# Nanobody variants against the ribosome assembly RNA-binding protein YhbY

The starting design was a 117-residue nanobody seated against a helix of YhbY from Gemmatimonadota. All structures and effects described here were computed, and none rests on a binding measurement.

Target sequence: MTTSPTTGKERAQLRAEANRLTATVHVGHQGADDSAVRSLDDVLRTQELVKVSLSKNAETNPKELARQLAVSTRSEVVQVIGRTATFYRHNPKLKRKDGVRPRV

Starting design: QVQLQESGGGLVEAGGSLRLSCLGSGLGSSVDVVGWFRQAPGKEREFVASIILSSGSTNYADSVKGRFTISRDNAKNTVYLQMSSLKPEDTAVYYCAGAEDEYGLVWGQGTQVTVSS

Residues are numbered sequentially along each chain, without an antibody numbering scheme. The binder's Asp32 formed a salt bridge with the target's Arg67, while its Ser50 and Asn59 hydrogen-bonded to Gln68 and its Ser54 to Glu64. The binder's Phe37, Phe47, Leu105 and Trp107 covered the target's Val71, Ser72 and Arg74. Each variant was built on the best design so far, called the parent.

## E100R

As a result of E100R, predicted affinity was neither gained nor lost, and the parent was kept. The binder's Glu100, in CDR3, had no steady contact, and arginine only grazed the target's Arg67. Small contact gains and losses elsewhere brought no net benefit.

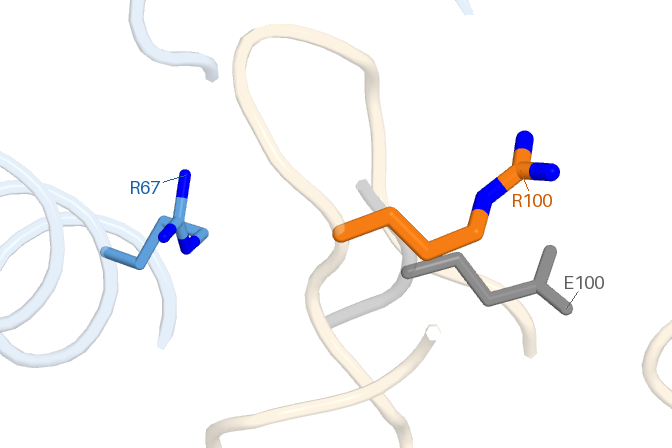
E100R beside the target's Arg67, with the old side chain gray, the new one orange and target residues blue. Dashes in these pictures mark polar contacts in a single prediction; the text follows the consensus of the predictions, so the two can differ.

## G104V+L105K

Carrying G104V+L105K, the nanobody was predicted to be a far weaker binder than the parent, with no reliable pose. In CDR3, Gly104 had skimmed the target's Glu76, and Leu105 had lain against Val71 and Arg74. Lysine may have been unwelcome beside a valine and a positive arginine, though the two edits were not separated.

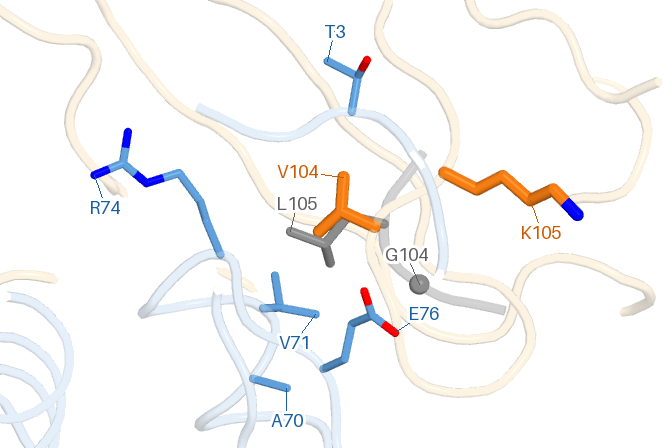
G104V+L105K with the target's Val71, Arg74 and Glu76.

## D32Y+G35L+S50R

Following D32Y+G35L+S50R, the modelled complex was much less stable and could not be placed with confidence. The edits removed the binder's salt bridge to the target's Arg67, added bulk where CDR1's Gly35 approached Val71, and replaced the CDR2 serine bonded to Gln68. Crowding was plausible, but no single edit could be blamed.

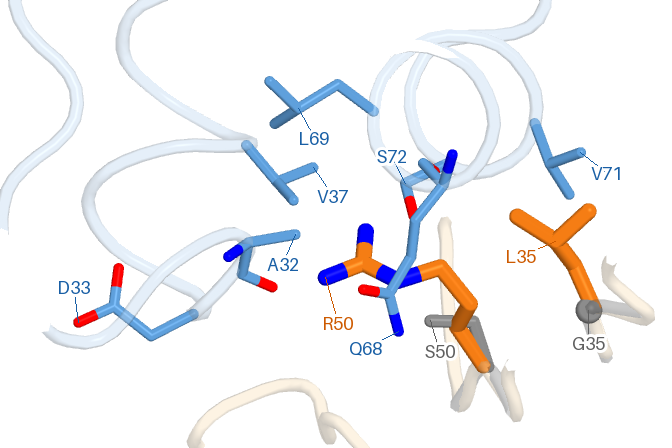
S50R and G35L laid onto the parent's pose, near the target's Gln68, Val71 and Ser72.

## V33A+S55N+E100R

V33A+S55N+E100R helped predicted binding, and this variant became the parent. In CDR1, Ala33 kept valine's contacts with the target's Arg67 and Gln68 but gave up Val71. In CDR2, where Ser55 had no steady partner, the longer Asn55 hydrogen-bonded to the target's Thr60 and the backbone of Glu59. The binder's Arg100 again just brushed Arg67, and its Ser50 gained a bond to Ser72. Since E100R alone had been neutral, the benefit probably involved one or both of the other edits.

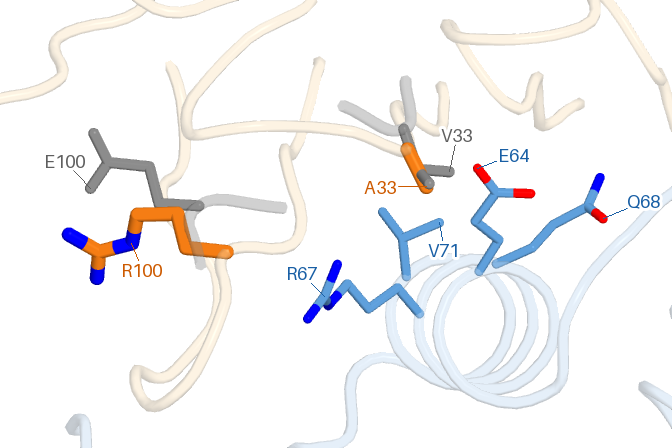
V33A and E100R with the target's Glu64, Arg67, Gln68 and Val71.

## N55S+Y103E

Judged against the parent, N55S+Y103E conferred diminished predicted binding and was dropped. Back to serine, binder position 55 lost its bonds to the target's Glu59 and Thr60 and only skimmed Glu64. In CDR3, Glu103 came lightly against the target's Arg11 and Glu76, where tyrosine had made no steady contact. The lost bonds offered the simplest explanation, although the glutamate may have contributed.

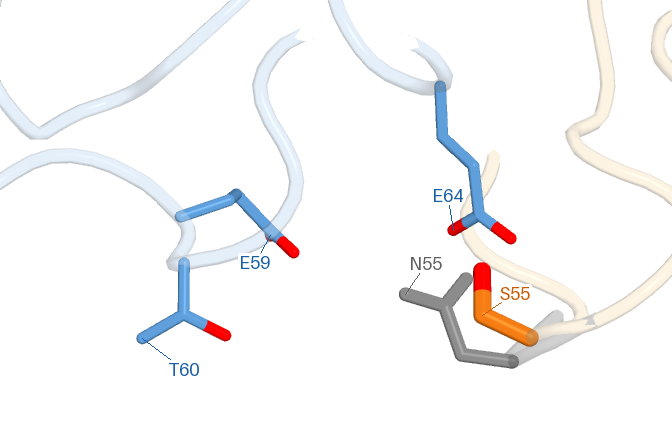
N55S near the target's Glu59, Thr60 and Glu64.

## I52V+S54D

Following I52V+S54D, the binder was expected to hold the target far less tightly, and no dependable pose emerged. In CDR2, Ile52 had rested on the target's Thr60, Glu64 and Gln68, and Ser54 had hydrogen-bonded to Glu64. Valine offers less packing surface, and aspartate would face a like charge, so either could have been responsible.

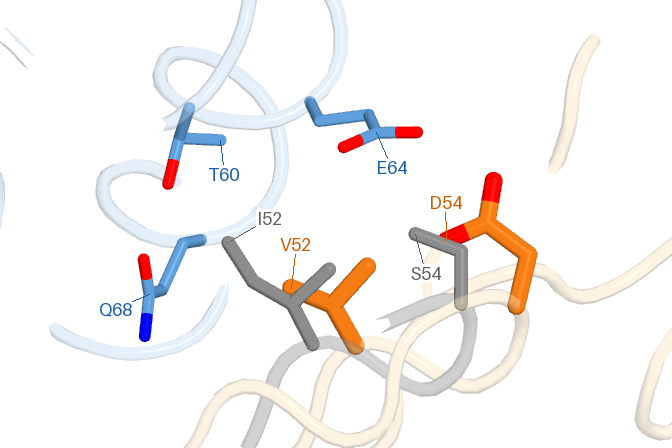
I52V+S54D with the target's Thr60, Glu64 and Gln68.

## N55R

As a result of N55R, computed affinity stayed about level, so Asn55 remained. The binder's arginine kept the bond to the target's Glu59 backbone, traded the Thr60 hydrogen bond for packing, and added a salt bridge to Glu64. Reaching this target loop with a polar group apparently mattered more than charge.

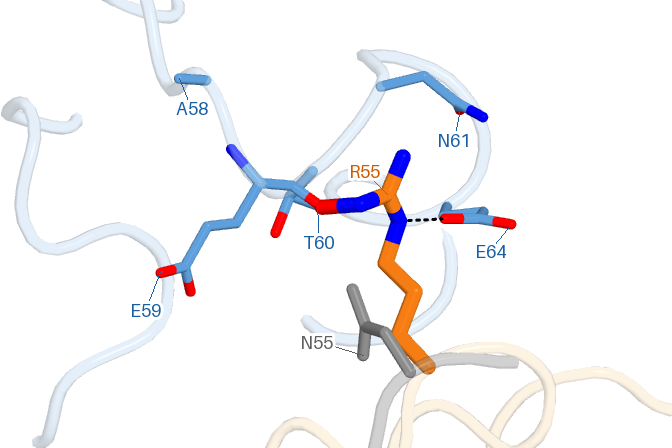
N55R beside the target's Glu59, Thr60 and Glu64.

## L105V

Carrying L105V, the nanobody was predicted to bind more weakly than the parent, which kept its leucine. Valine lost the packing against the target's Val71 and Arg74 and made only glancing contact with Thr3 and Ser75. This single edit suggested that binder position 105 needed to cover that patch, and that being nonpolar was not enough.

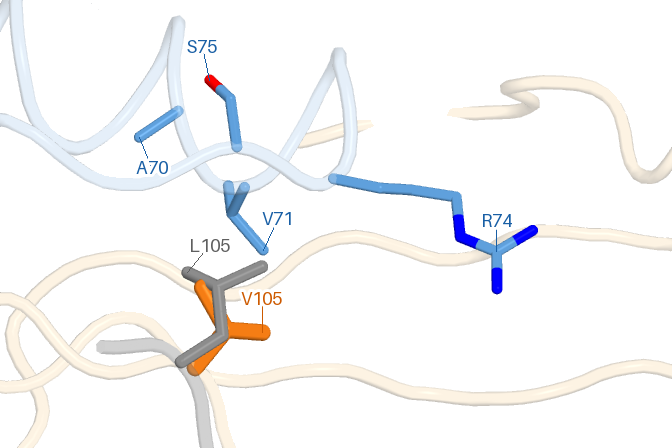
L105V with the target's Val71, Arg74 and Ser75.

## E102D+Y103G

Following E102D+Y103G, the modelled complex was more stable, and both CDR3 edits were carried forward. The binder's Asp102 stayed in light contact with the target's Arg11 and also grazed Val77. Gly103, replacing a tyrosine with no steady partner, made a backbone-to-backbone hydrogen bond with Val77. The binder's Asp101 exchanged its packing and salt bridge with the target's Arg67 for a bond from its own backbone. A trimmer, more flexible loop may have let the main chain settle closer.

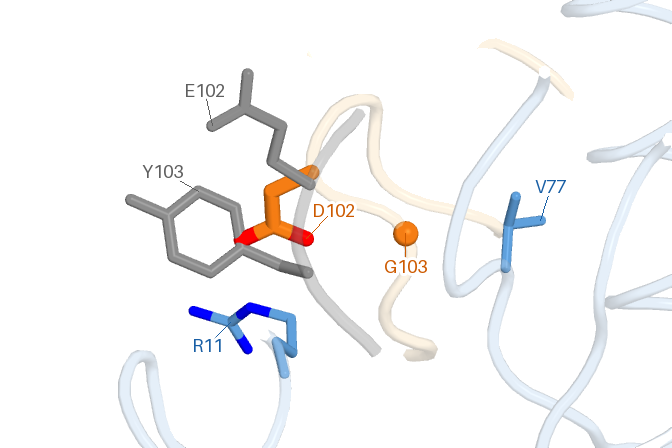
E102D+Y103G near the target's Arg11 and Val77.

## T58A

T58A improved predicted binding and entered the parent. Threonine and alanine at this CDR2 position both made only faint contact with the target's Gln68, but the neighboring binder residue, Ser57, gained a backbone hydrogen bond to it. The effect was probably indirect, through a small shift of the loop.

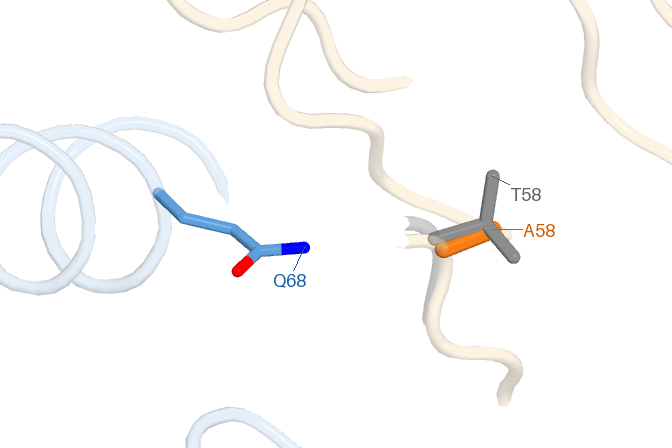
T58A beside the target's Gln68.

## A99L+D101P

Judged against the parent, A99L+D101P conferred greatly diminished predicted binding and was discarded. In CDR3, Leu99 kept alanine's packing on the target's Arg67, added a backbone bond to it and reached Ala70, while Pro101 retained the existing backbone bond to Arg67. However, the binder's Ala33 slid from Arg67 and Gln68 to Val71, and its Ser50 lost the bond to Gln68. Local gains may have come at the cost of the central fit.

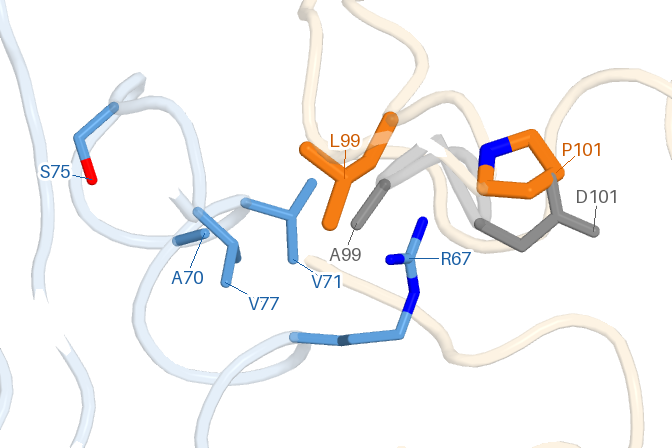
A99L+D101P with the target's Arg67, Ala70 and Val71.

## S50Q

Following S50Q, the binder was expected to bind much less tightly, and Ser50 stayed. Serine had hydrogen-bonded to the target's Gln68 and Ser72. Glutamine kept the Ser72 bond, bonded to the Gln68 backbone and pressed against Gln68 and Val71. Meanwhile the binder's Ala33 lost Arg67 and Gln68, and its Ser54 lost Glu64. The longer side chain probably displaced its neighbors from the helix, which would also fit the earlier result with arginine here.

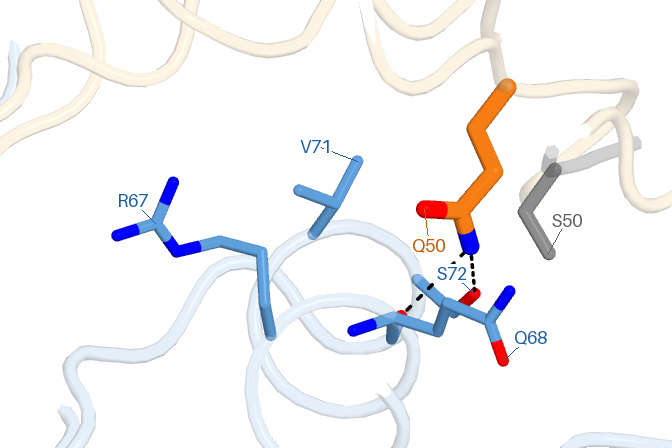
S50Q among the target's Arg67, Gln68, Val71 and Ser72.

## D32N+G104A

As a result of D32N+G104A, predicted affinity was essentially unchanged, and neither edit was adopted. The binder's Asn32 still lay against the target's Arg67 but without the salt bridge, and Ala104 brushed Pro5 and Arg11 as well as Glu76. The salt bridge thus seemed dispensable, unless the alanine offset its loss.

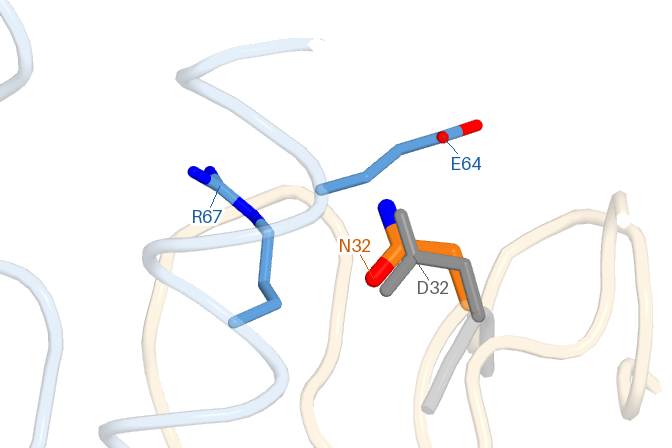
D32N near the target's Glu64 and Arg67.

## A58P+R100L+G104D

Carrying A58P+R100L+G104D, the nanobody was predicted to be a weaker binder, and the parent stood. The binder's Pro58 grazed the target's Gln68 as alanine had, while Leu100 kept a light touch on Arg67 and lost one on Pro5. Asp104 gained a salt bridge to the target's Arg11 but sat close to the negative Glu76. That repulsion may have outweighed the bridge, though the other edits could share the blame.

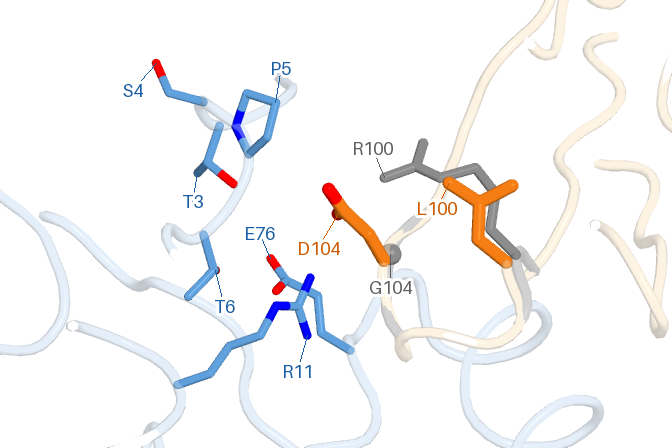
G104D and R100L with the target's Pro5, Arg11 and Glu76.

## G104P+L105P

Following G104P+L105P, the modelled complex was more stable, and this variant became the parent. Where glycine had only skimmed the target's Glu76, Pro104 nestled against Thr2 and Thr3. Pro105 lost Ser75 but still covered Val71 and Arg74, which valine had not. The binder's Arg100 and Asp102 gained hydrogen bonds to the target's backbone at Thr3 and Thr6, respectively, while a few contacts elsewhere lapsed. The paired prolines may have stiffened CDR3 in a shape suited to the target's N-terminal segment.

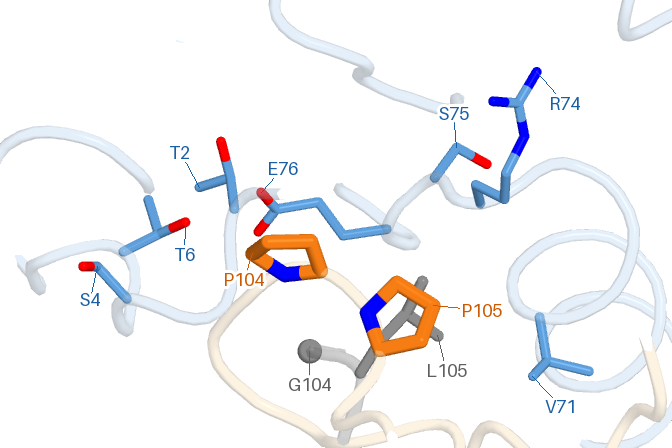
G104P+L105P with the target's Thr2, Thr6, Val71 and Arg74.

## S50R+G103N

S50R+G103N badly hurt predicted binding, leaving no trustworthy pose, and was set aside. The binder's Ser50 had bonded to the target's Gln68 and Ser72, and the backbone of Gly103 by then bonded to Glu76. As in the earlier variants, a large residue at position 50 probably did not fit, although losing the glycine may also have mattered.

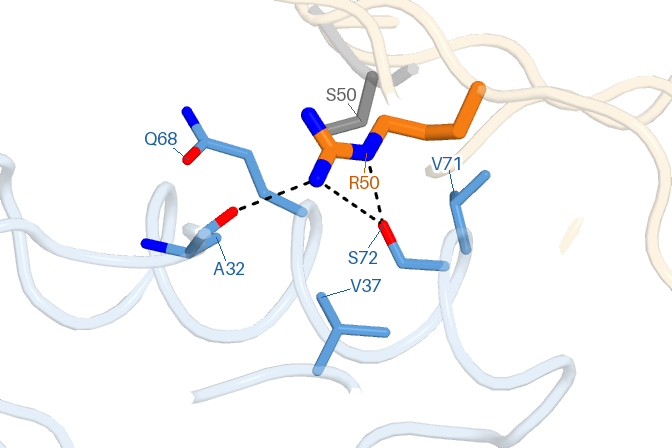
S50R among the target's Gln68, Val71 and Ser72.

## A33R+R100K

Judged against the parent, A33R+R100K conferred far poorer predicted binding, again without a credible pose, and was not kept. The binder's Ala33 had sat against the target's Arg67, where arginine would bring both bulk and like charge. Lysine at binder position 100 might also have failed to reproduce arginine's bonds to the target's Thr3 and Ser4 backbone.

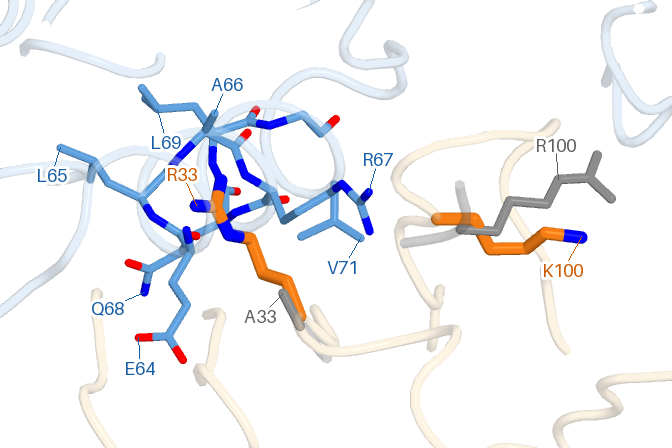
A33R+R100K laid onto the parent's pose, with the target's Glu64, Arg67, Gln68 and Val71.

## The final design and the target's preferences

The best design overall carried V33A+S55N+T58A+E100R+E102D+Y103G+G104P+L105P. It was predicted to bind far better than the starting design, with a confidently modelled interface.

Final design: QVQLQESGGGLVEAGGSLRLSCLGSGLGSSVDAVGWFRQAPGKEREFVASIILSNGSANYADSVKGRFTISRDNAKNTVYLQMSSLKPEDTAVYYCAGARDDGPPVWGQGTQVTVSS

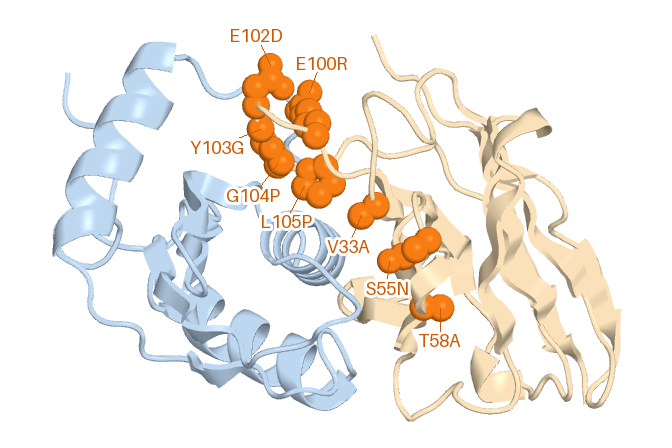
The whole final complex, with the target pale blue, the binder pale orange and side chains that differ from the start as orange spheres.

The predictions favored a close fit to the target's helix from Glu64 to Ser72. On the binder, that meant a small residue at 33 against Arg67, serine at 50 for Gln68 and Ser72, and alanine at 58, with Ile52 and Ser54 retained beside Glu64. Asparagine and arginine served about equally at 55, although that contact was no longer evident in the final model.

The target's Val71 and Arg74 were best covered by leucine or proline at binder position 105, alongside the framework aromatics Phe37, Phe47 and Trp107, which were never varied. In CDR3, the favored combination was Arg100, Asp102, Gly103 and paired prolines, engaging the target's N-terminal segment and Glu76 largely through backbone hydrogen bonds.

The predictions argued most clearly against enlarging binder position 50 or placing valine at 105. Less certainly, because the edits came in groups, they disfavored positive residues at 33 and 105, acidic residues facing the target's Glu64 or Glu76, and Leu99 with Pro101. Extra contacts or salt bridges at an edited position did not by themselves improve predicted binding.